# Swapping residues in a nanobody against ribosomal protein uS19

Target, small ribosomal subunit protein uS19: MPRSLKKGVFVDDHLLEKVLELNAKGEKRLIKTWSRRSTIVPEMVGHTIAVYNGKQHVPVYITENMVGHKLGEFAPTRTYRGHGKEAKATKKK

Starting nanobody, numbered sequentially along the chain: QLQLVESGGGLVQAGGSMRLSCAASRNISNYRMGWHRQAPGKQRELVAKIIAGYIRYADSVKGRFTISRDNTKNTVYLQMNSLKVEDTAVYYCAARPSLSSEPYWGQGTQVTVSS

Modelled complex:
């Protein structure tokens, strides 16, 4: 159920607003979000966004090569139940 | 103070097209701009908005309406195609300096779609 059509991307309104606010001030503060489905956009690069994974907010530092991916891709659920032993690794064991 | 003036409304047959304009009294490039509408007996609802170039539409107008802006003219537009009777409403331009700010509203322009 996309809400934004520019460039074919979805970004949660409140998340986008916080990013824009901090960019205008030249500040880098931790941004918490529950919006795992938001697409990472260029305005987010250089920010750290804490993304909810079902139990906690996982800090994710945004780099240029992440643009176009969804935030949830970088905050996997803590209880992964993939069929392979080498499931996508989180930053910690 | 930011002032917003809507224009372009009127009577149109179903299936027709109409373009609304919202002229701002000063530079709006940093404002979150949007169009809302209010039909008789209903609450005002979002139609379309632009935040930093990212655009959102209400589901009821996707594919038929297009919001755009011309920063050189401090103007926001709403192109309305394939109009339906249920699109009949007063259309309001809104501007916010931030999401948490109270919006500046225009006076509204009536759009009436006849079958």
């Amino acid at each position: 159920m996309p809400r934004s059509l520019k460039k074919g991307v979805f970004v949660d309104d409140h998340l986008l607003e916080k990013v824009l606010e901090l960019n205008a001030k030249g500040e880098k503060r931790l941004i918490k979000t529950w919006s795992r489905r938001s697409t990472i956009v260029p305005e987010m690069v250089g920010h750290t966004i804490a993304v909810y994974n079902g139990k906690q907010h996982v800090p994710v530092y945004i780099t240029e090569n992440m643009v176009g991916h969804k935030l949830g891709e970088f905050a996997p659920t803590r209880t992964y139940r993939g069929h392979g032993k080498e499931a996508k690794a989180t930053k910690k064991k | 103070q930011l002032q917003l003036v809507e224009s372009g409304g009127g009577l149109v047959q179903a299936g027709g097209s109409m373009r609304l304009s919202c002229a701002a009294s000063r530079n709006i490039s940093n404002y979150r701009m949007g169009w809302h509408r209010q039909a008789p007996g209903k609450q005002r609802e979002l139609v379309a908005k632009i935040i930093a170039g990212y655009i959102r539409y209400a589901d009821s107008v996707k594919g038929r309406f297009t919001i755009s802006r011309d920063n050189t003219k401090n103007t926001v537009y709403l192109q309305m195609n394939s109009l339906k009777v249920e699109d009949t409403a007063v259309y309001y331009c809104a501007a916010r300096p931030s999401l948490s700010s109270e919006p500046y509203w225009g006076q509204g322009t009536q759009v009436t779609v006849s079958s």

All structures and outcomes described here were predicted by computation rather than measured.

## R32K+G53Y+L99P+S100D

With R32K+G53Y+L99P+S100D, the binder was expected to bind more tightly, and all four swaps were kept. The pose shifted. In CDR1, K32 formed a salt bridge with target D13, whereas R32 had paired with target E17, which binder R96 now took over. In CDR2, Y53 packed against target K6. In CDR3, P99 covered target H14, E17 and K18, where leucine had met only E17, and D100 paired with target K18. No single swap could be credited.

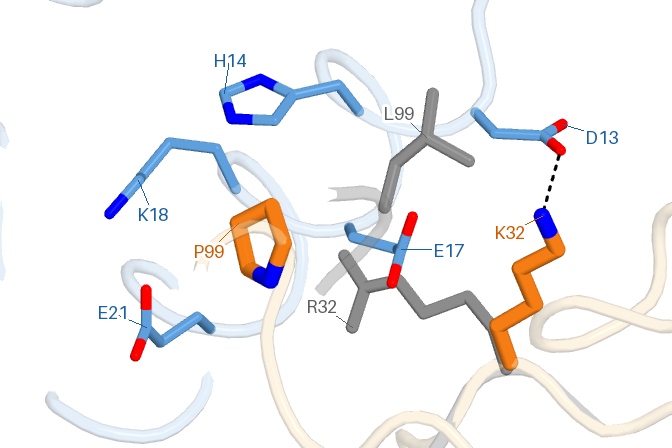
L99P+R32K near target D13, H14, E17, K18 and E21, with the old binder laid onto the new pose (old side chains gray, new orange, target blue). Here and below, any dashes link polar atoms that lie close in one sampled model; the text goes by what most predictions agree on, which may be fewer bonds.

## I55T

Predicted engagement after I55T was comparable to that of the best design so far, so isoleucine stayed. It had only grazed target K7, and threonine made no lasting contact. Binder D100 lost its salt bridge to target K18, suggesting that this pair was dispensable.

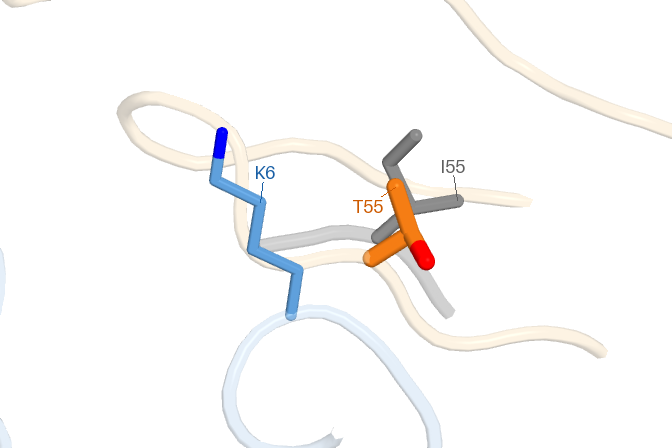
I55T near target K6.

## S98R

The modelled effect of S98R was a reduction in binding, and it was dropped. Serine had brushed target E17 and E21. Arginine formed a salt bridge with E21 but approached the positive target K25, while binder Y53, Y54 and D100 lost contacts. Repulsion and those losses may have outweighed the new pair.

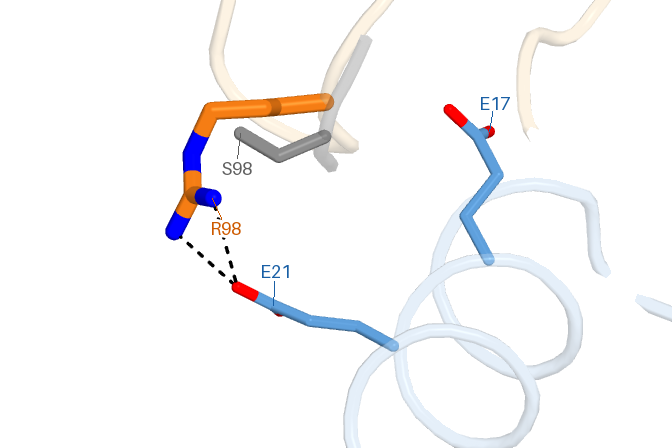
S98R near target E17 and E21.

## K32T+S98K

Following K32T+S98K, the binder was predicted to bind far more weakly, and neither swap was kept. It could not be placed reliably on the target. Neutral threonine could not reproduce the salt bridge from binder K32 to target D13, although either swap might have been responsible.

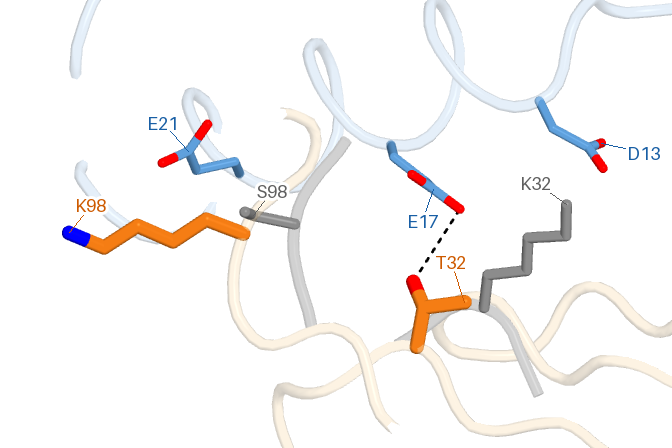
K32T+S98K near target D13, E17 and E21.

## S98G+P99I

S98G+P99I read as a large loss in predicted affinity and was discarded. No dependable pose emerged. Binder P99 had rested against target H14, E17 and K18 while binder S98 made only glancing contact, so losing proline was the likelier cause.

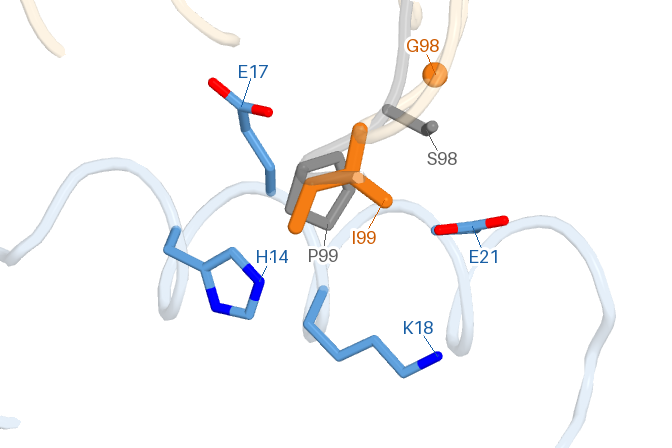
S98G+P99I near target H14, E17, K18 and E21.

## Y54V+P99D

With Y54V+P99D, binding was expected to be much weaker, and the pair was set aside. The pose was uncertain. Binder Y54 had touched target K6, L16 and V41 and hydrogen-bonded to E43, a bond valine's side chain could not make. Aspartate at binder position 99 may also have repelled target E17.

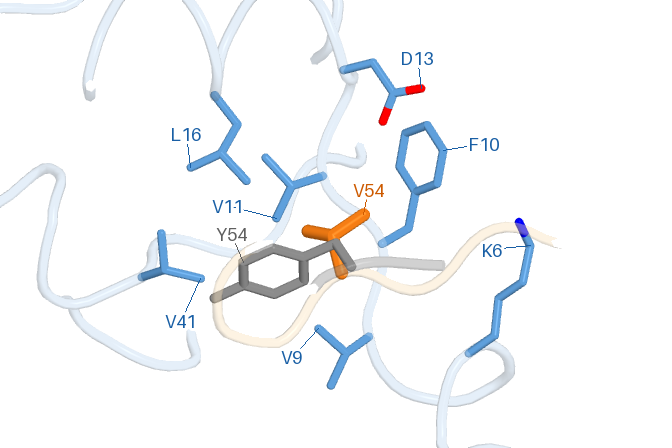
Y54V near target K6, V9, F10, V11, D13, L16 and V41.

## Y54I

Y54I improved predicted engagement and joined the best design so far. Isoleucine gave up tyrosine's hydrogen bond to target E43 and settled against target V9, V11 and L16, a hydrophobic patch that plausibly suited a branched aliphatic side chain. Binder Y53 left target K6 and, in this design, hydrogen-bonded to E43.

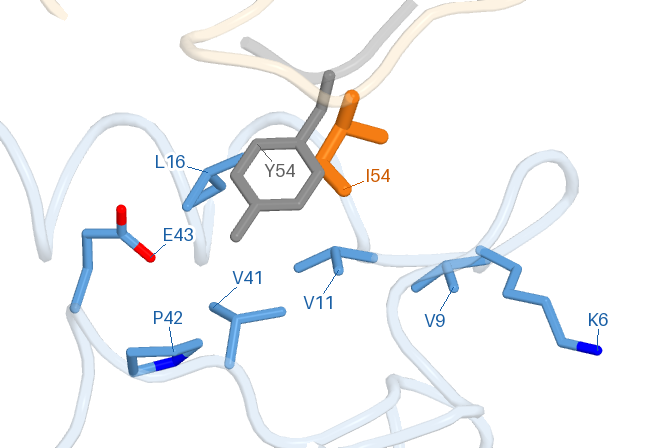
Y54I near target K6, V9, V11, L16, V41, P42 and E43.

## I51V+Y53P

The computed effect of I51V+Y53P was a large reduction in binding, so both were dropped. There was no trustworthy pose. Valine shortened a side chain that had lain against target D13, L16 and E17, while proline removed the hydrogen bond to target E43 and may have distorted CDR2.

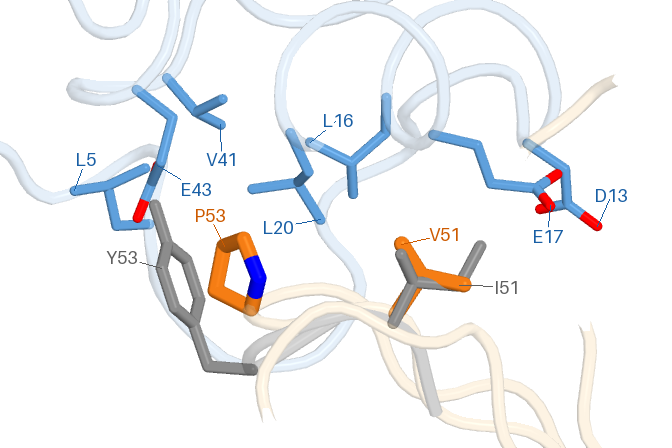
I51V+Y53P laid onto the earlier design's pose, near target D13, L16, E17 and E43.

## P99I

Following P99I, the binder was predicted to bind far more weakly, and proline stayed. This swap alone left the pose unresolved. Proline's compact ring may have fitted against target H14, E17 and K18, or its restricted backbone may have held CDR3 in shape.

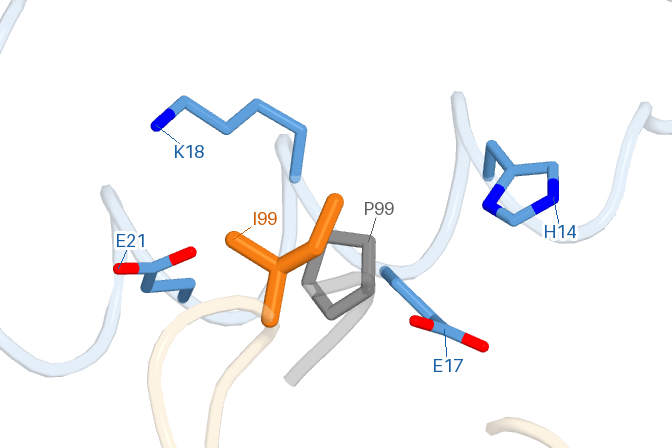
P99I near target H14, E17, K18 and E21.

## S29A

S29A probably made no real difference to predicted affinity and was not adopted. Neither serine nor alanine at this CDR1 position made stable contact with the target.

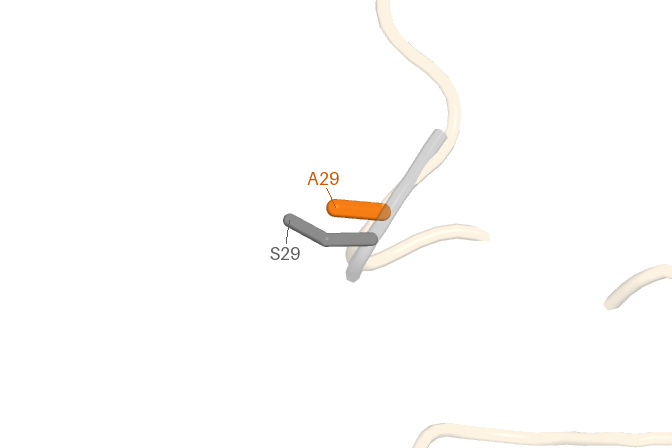
S29A, with no target residue close enough to draw.

## K32H

With K32H, the binder was expected to bind much less tightly, so lysine stayed. The variant had no reliable pose. Binder K32 had lain against target D13 and E17 and formed a salt bridge with D13. Histidine, shorter and mostly uncharged at neutral pH, probably served this acidic surface poorly.

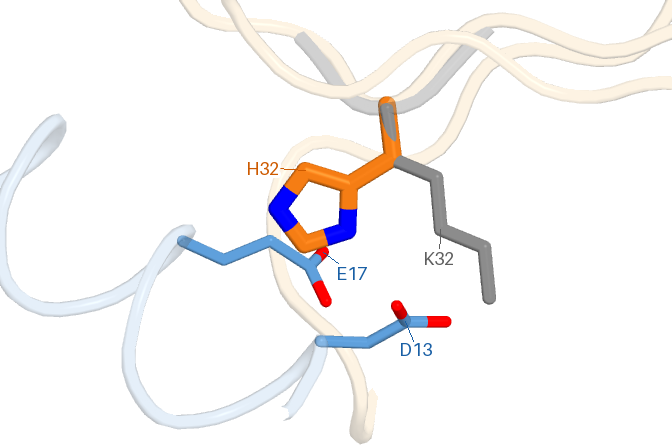
K32H laid onto the earlier design's pose, near target D13 and E17.

## P99L

Predicted engagement after P99L fell far below that of the best design so far, and the swap was rejected. Restoring the starting leucine replaced proline's contacts with target H14, E17 and K18 with an uncertain pose. As with isoleucine, hydrophobicity alone was apparently insufficient in this background.

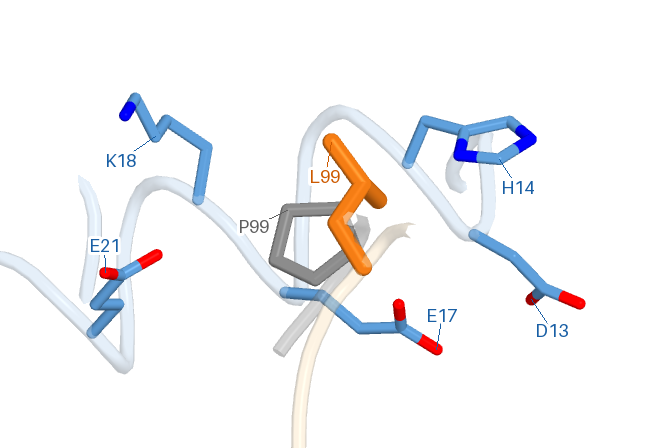
P99L near target D13, H14, E17, K18 and E21.

## I51L+P99I

The modelled effect of I51L+P99I was a large reduction in binding, and neither was retained. No convincing pose was found. P99I had been very damaging alone, so this variant revealed little about leucine at binder position 51.

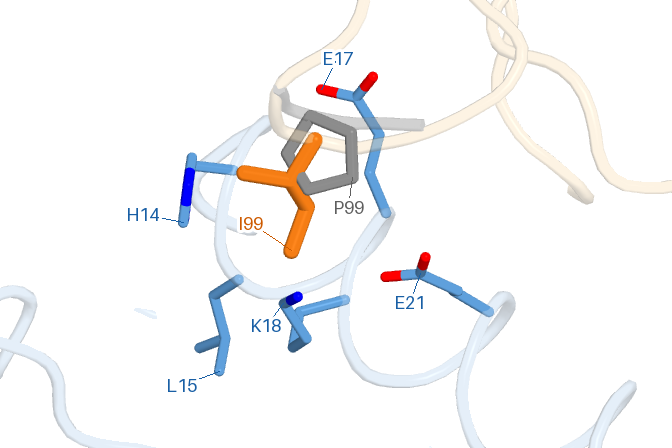
P99I laid onto the earlier design's pose, near target H14, L15, E17, K18 and E21.

## N30Y+P99Y

Following N30Y+P99Y, computed binding was far weaker, and both were discarded. Binder Y30 packed against target L20, E21 and A24, a surface asparagine had hardly reached. Binder Y99 kept target E17 and K18 but lost H14, and the binder's D100 salt bridge disappeared. Losing proline plausibly outweighed the added packing, though the swaps were not separated.

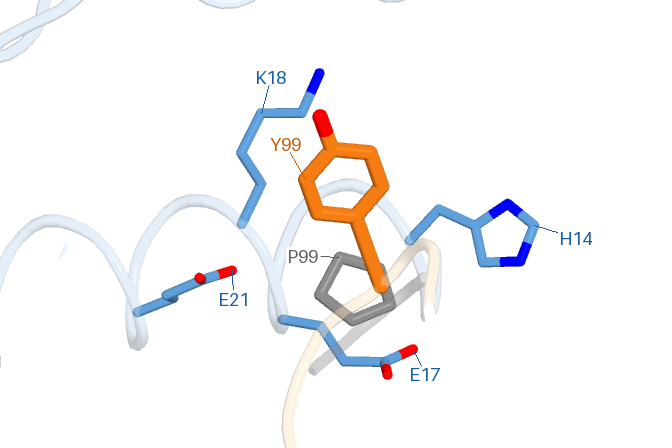
P99Y near target H14, E17, K18 and E21.

## I51W+Y53W+I54L+S98G

I51W+Y53W+I54L+S98G read as a steep loss in predicted affinity and was dropped. The binder could not be positioned with confidence. Two bulky tryptophans may have crowded the place where CDR2 had met target D13, L16, E17 and E43, but four simultaneous swaps obscured the cause.

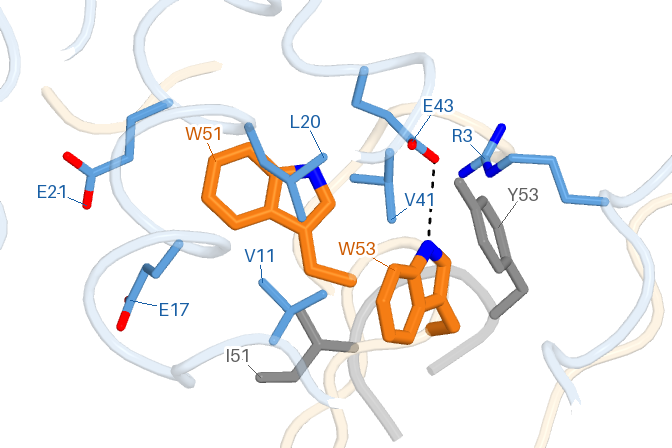
I51W+Y53W near target R3, V11, E17, L20, E21, V41 and E43.

## S29A+N30T+I51L+A52V

With S29A+N30T+I51L+A52V, much weaker binding was expected, and none was kept. Binder L51 traded target D13 for L20, and binder V52 packed against that same leucine, which alanine had only skimmed. Binder Y53 gained target V41, binder D100 lost its salt bridge, and the CDR1 swaps made little contact. These changes did not explain so large a loss.

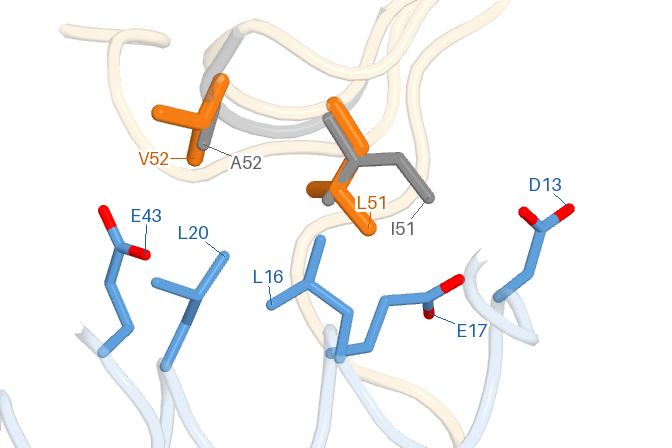
I51L+A52V near target D13, L16, E17, L20 and E43.

## S29A+N30T+I51L+A52L

S29A+N30T+I51L+A52L reduced predicted engagement relative to the best design so far and was not adopted. Binder L52 reached target L16, L20 and E43, and binder L51 and Y53 gained contacts, but binder I54 lost target L16. The setback was smaller than with the otherwise identical valine variant, suggesting that leucine suited position 52 better.

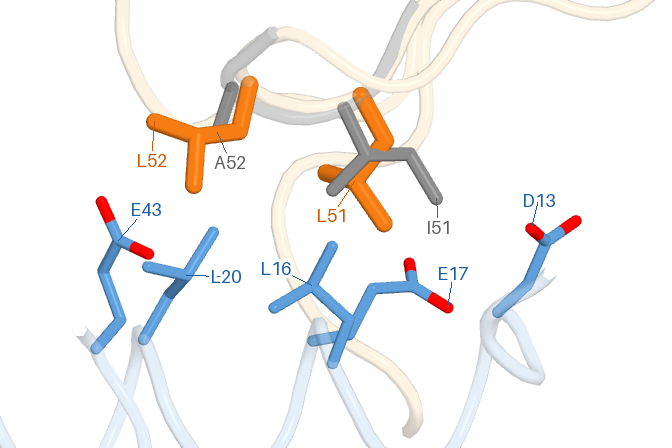
I51L+A52L near target D13, L16, E17, L20 and E43.

## A52L+S98G

The computed effect of A52L+S98G was an improvement in binding, and both were carried forward. Binder L52 packed against target L20 and E43, plausibly filling space that alanine had left empty, while binder G98 merely brushed target E17. The gain came although binder D100 lost its salt bridge and binder R56 approached the like-charged target R37. Neither swap was tested alone.

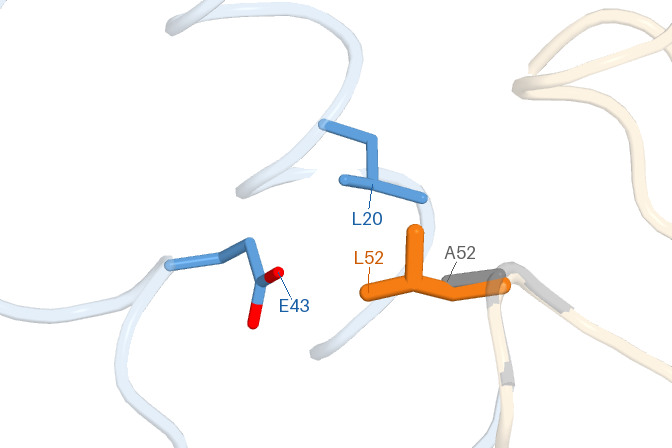
A52L near target L20 and E43.

## I55T on the updated design

Following I55T, the binder was predicted to bind about as strongly as before, and isoleucine again stayed. Neither side chain held a steady contact with the target.

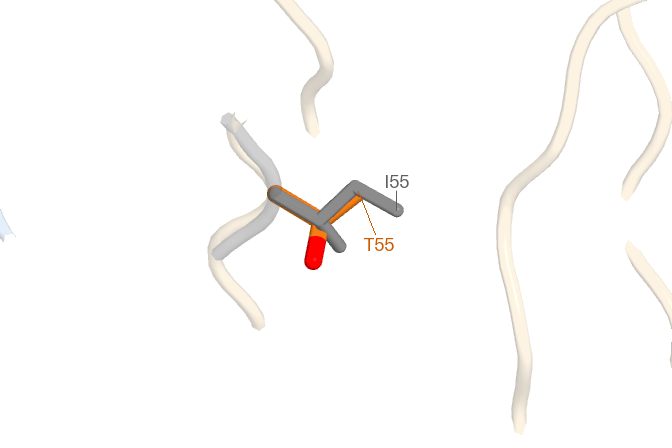
I55T, with no target residue close enough to draw.

## The resulting design

The best design overall carried R32K+A52L+G53Y+Y54I+S98G+L99P+S100D. It was predicted to bind far better than the starting nanobody, with moderate confidence in the modelled interface.

Its sequence: QLQLVESGGGLVQAGGSMRLSCAASRNISNYKMGWHRQAPGKQRELVAKIILYIIRYADSVKGRFTISRDNTKNTVYLQMNSLKVEDTAVYYCAARPGPDSEPYWGQGTQVTVSS

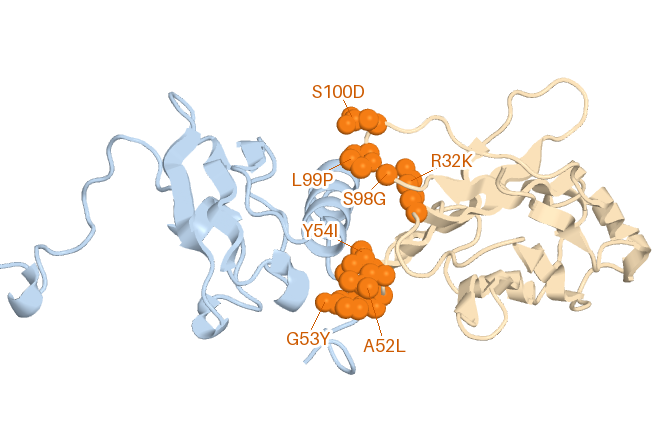
The whole final complex, with the target pale blue, the binder pale orange and side chains that differ from the start as orange spheres.

## What uS19 wanted from a binder

The predictions favored positive side chains facing the target's acidic helix residues: binder K32 and K49 paired with target D13, and binder R96 with target E17. They also favored proline at binder position 99, against target H14, E17, K18 and E21. Every variant that removed it fared far worse.

In CDR2, they favored aliphatic packing with a polar anchor. Binder I51 met target D13 and L16, binder L52 met target L20 and E43, and binder I54 covered target V9, V11 and L16. Binder Y53 lay against target P2, L5 and V41 and hydrogen-bonded to E43. The swaps tried alone at binder positions 29 and 55 mattered little.

The predictions argued against removing the charge at binder position 32 or placing arginine at 98, near target K25. Every variant replacing binder I51 also lost ground, though always alongside other swaps. Extra contacts were not enough to raise predicted affinity when these central positions were disturbed.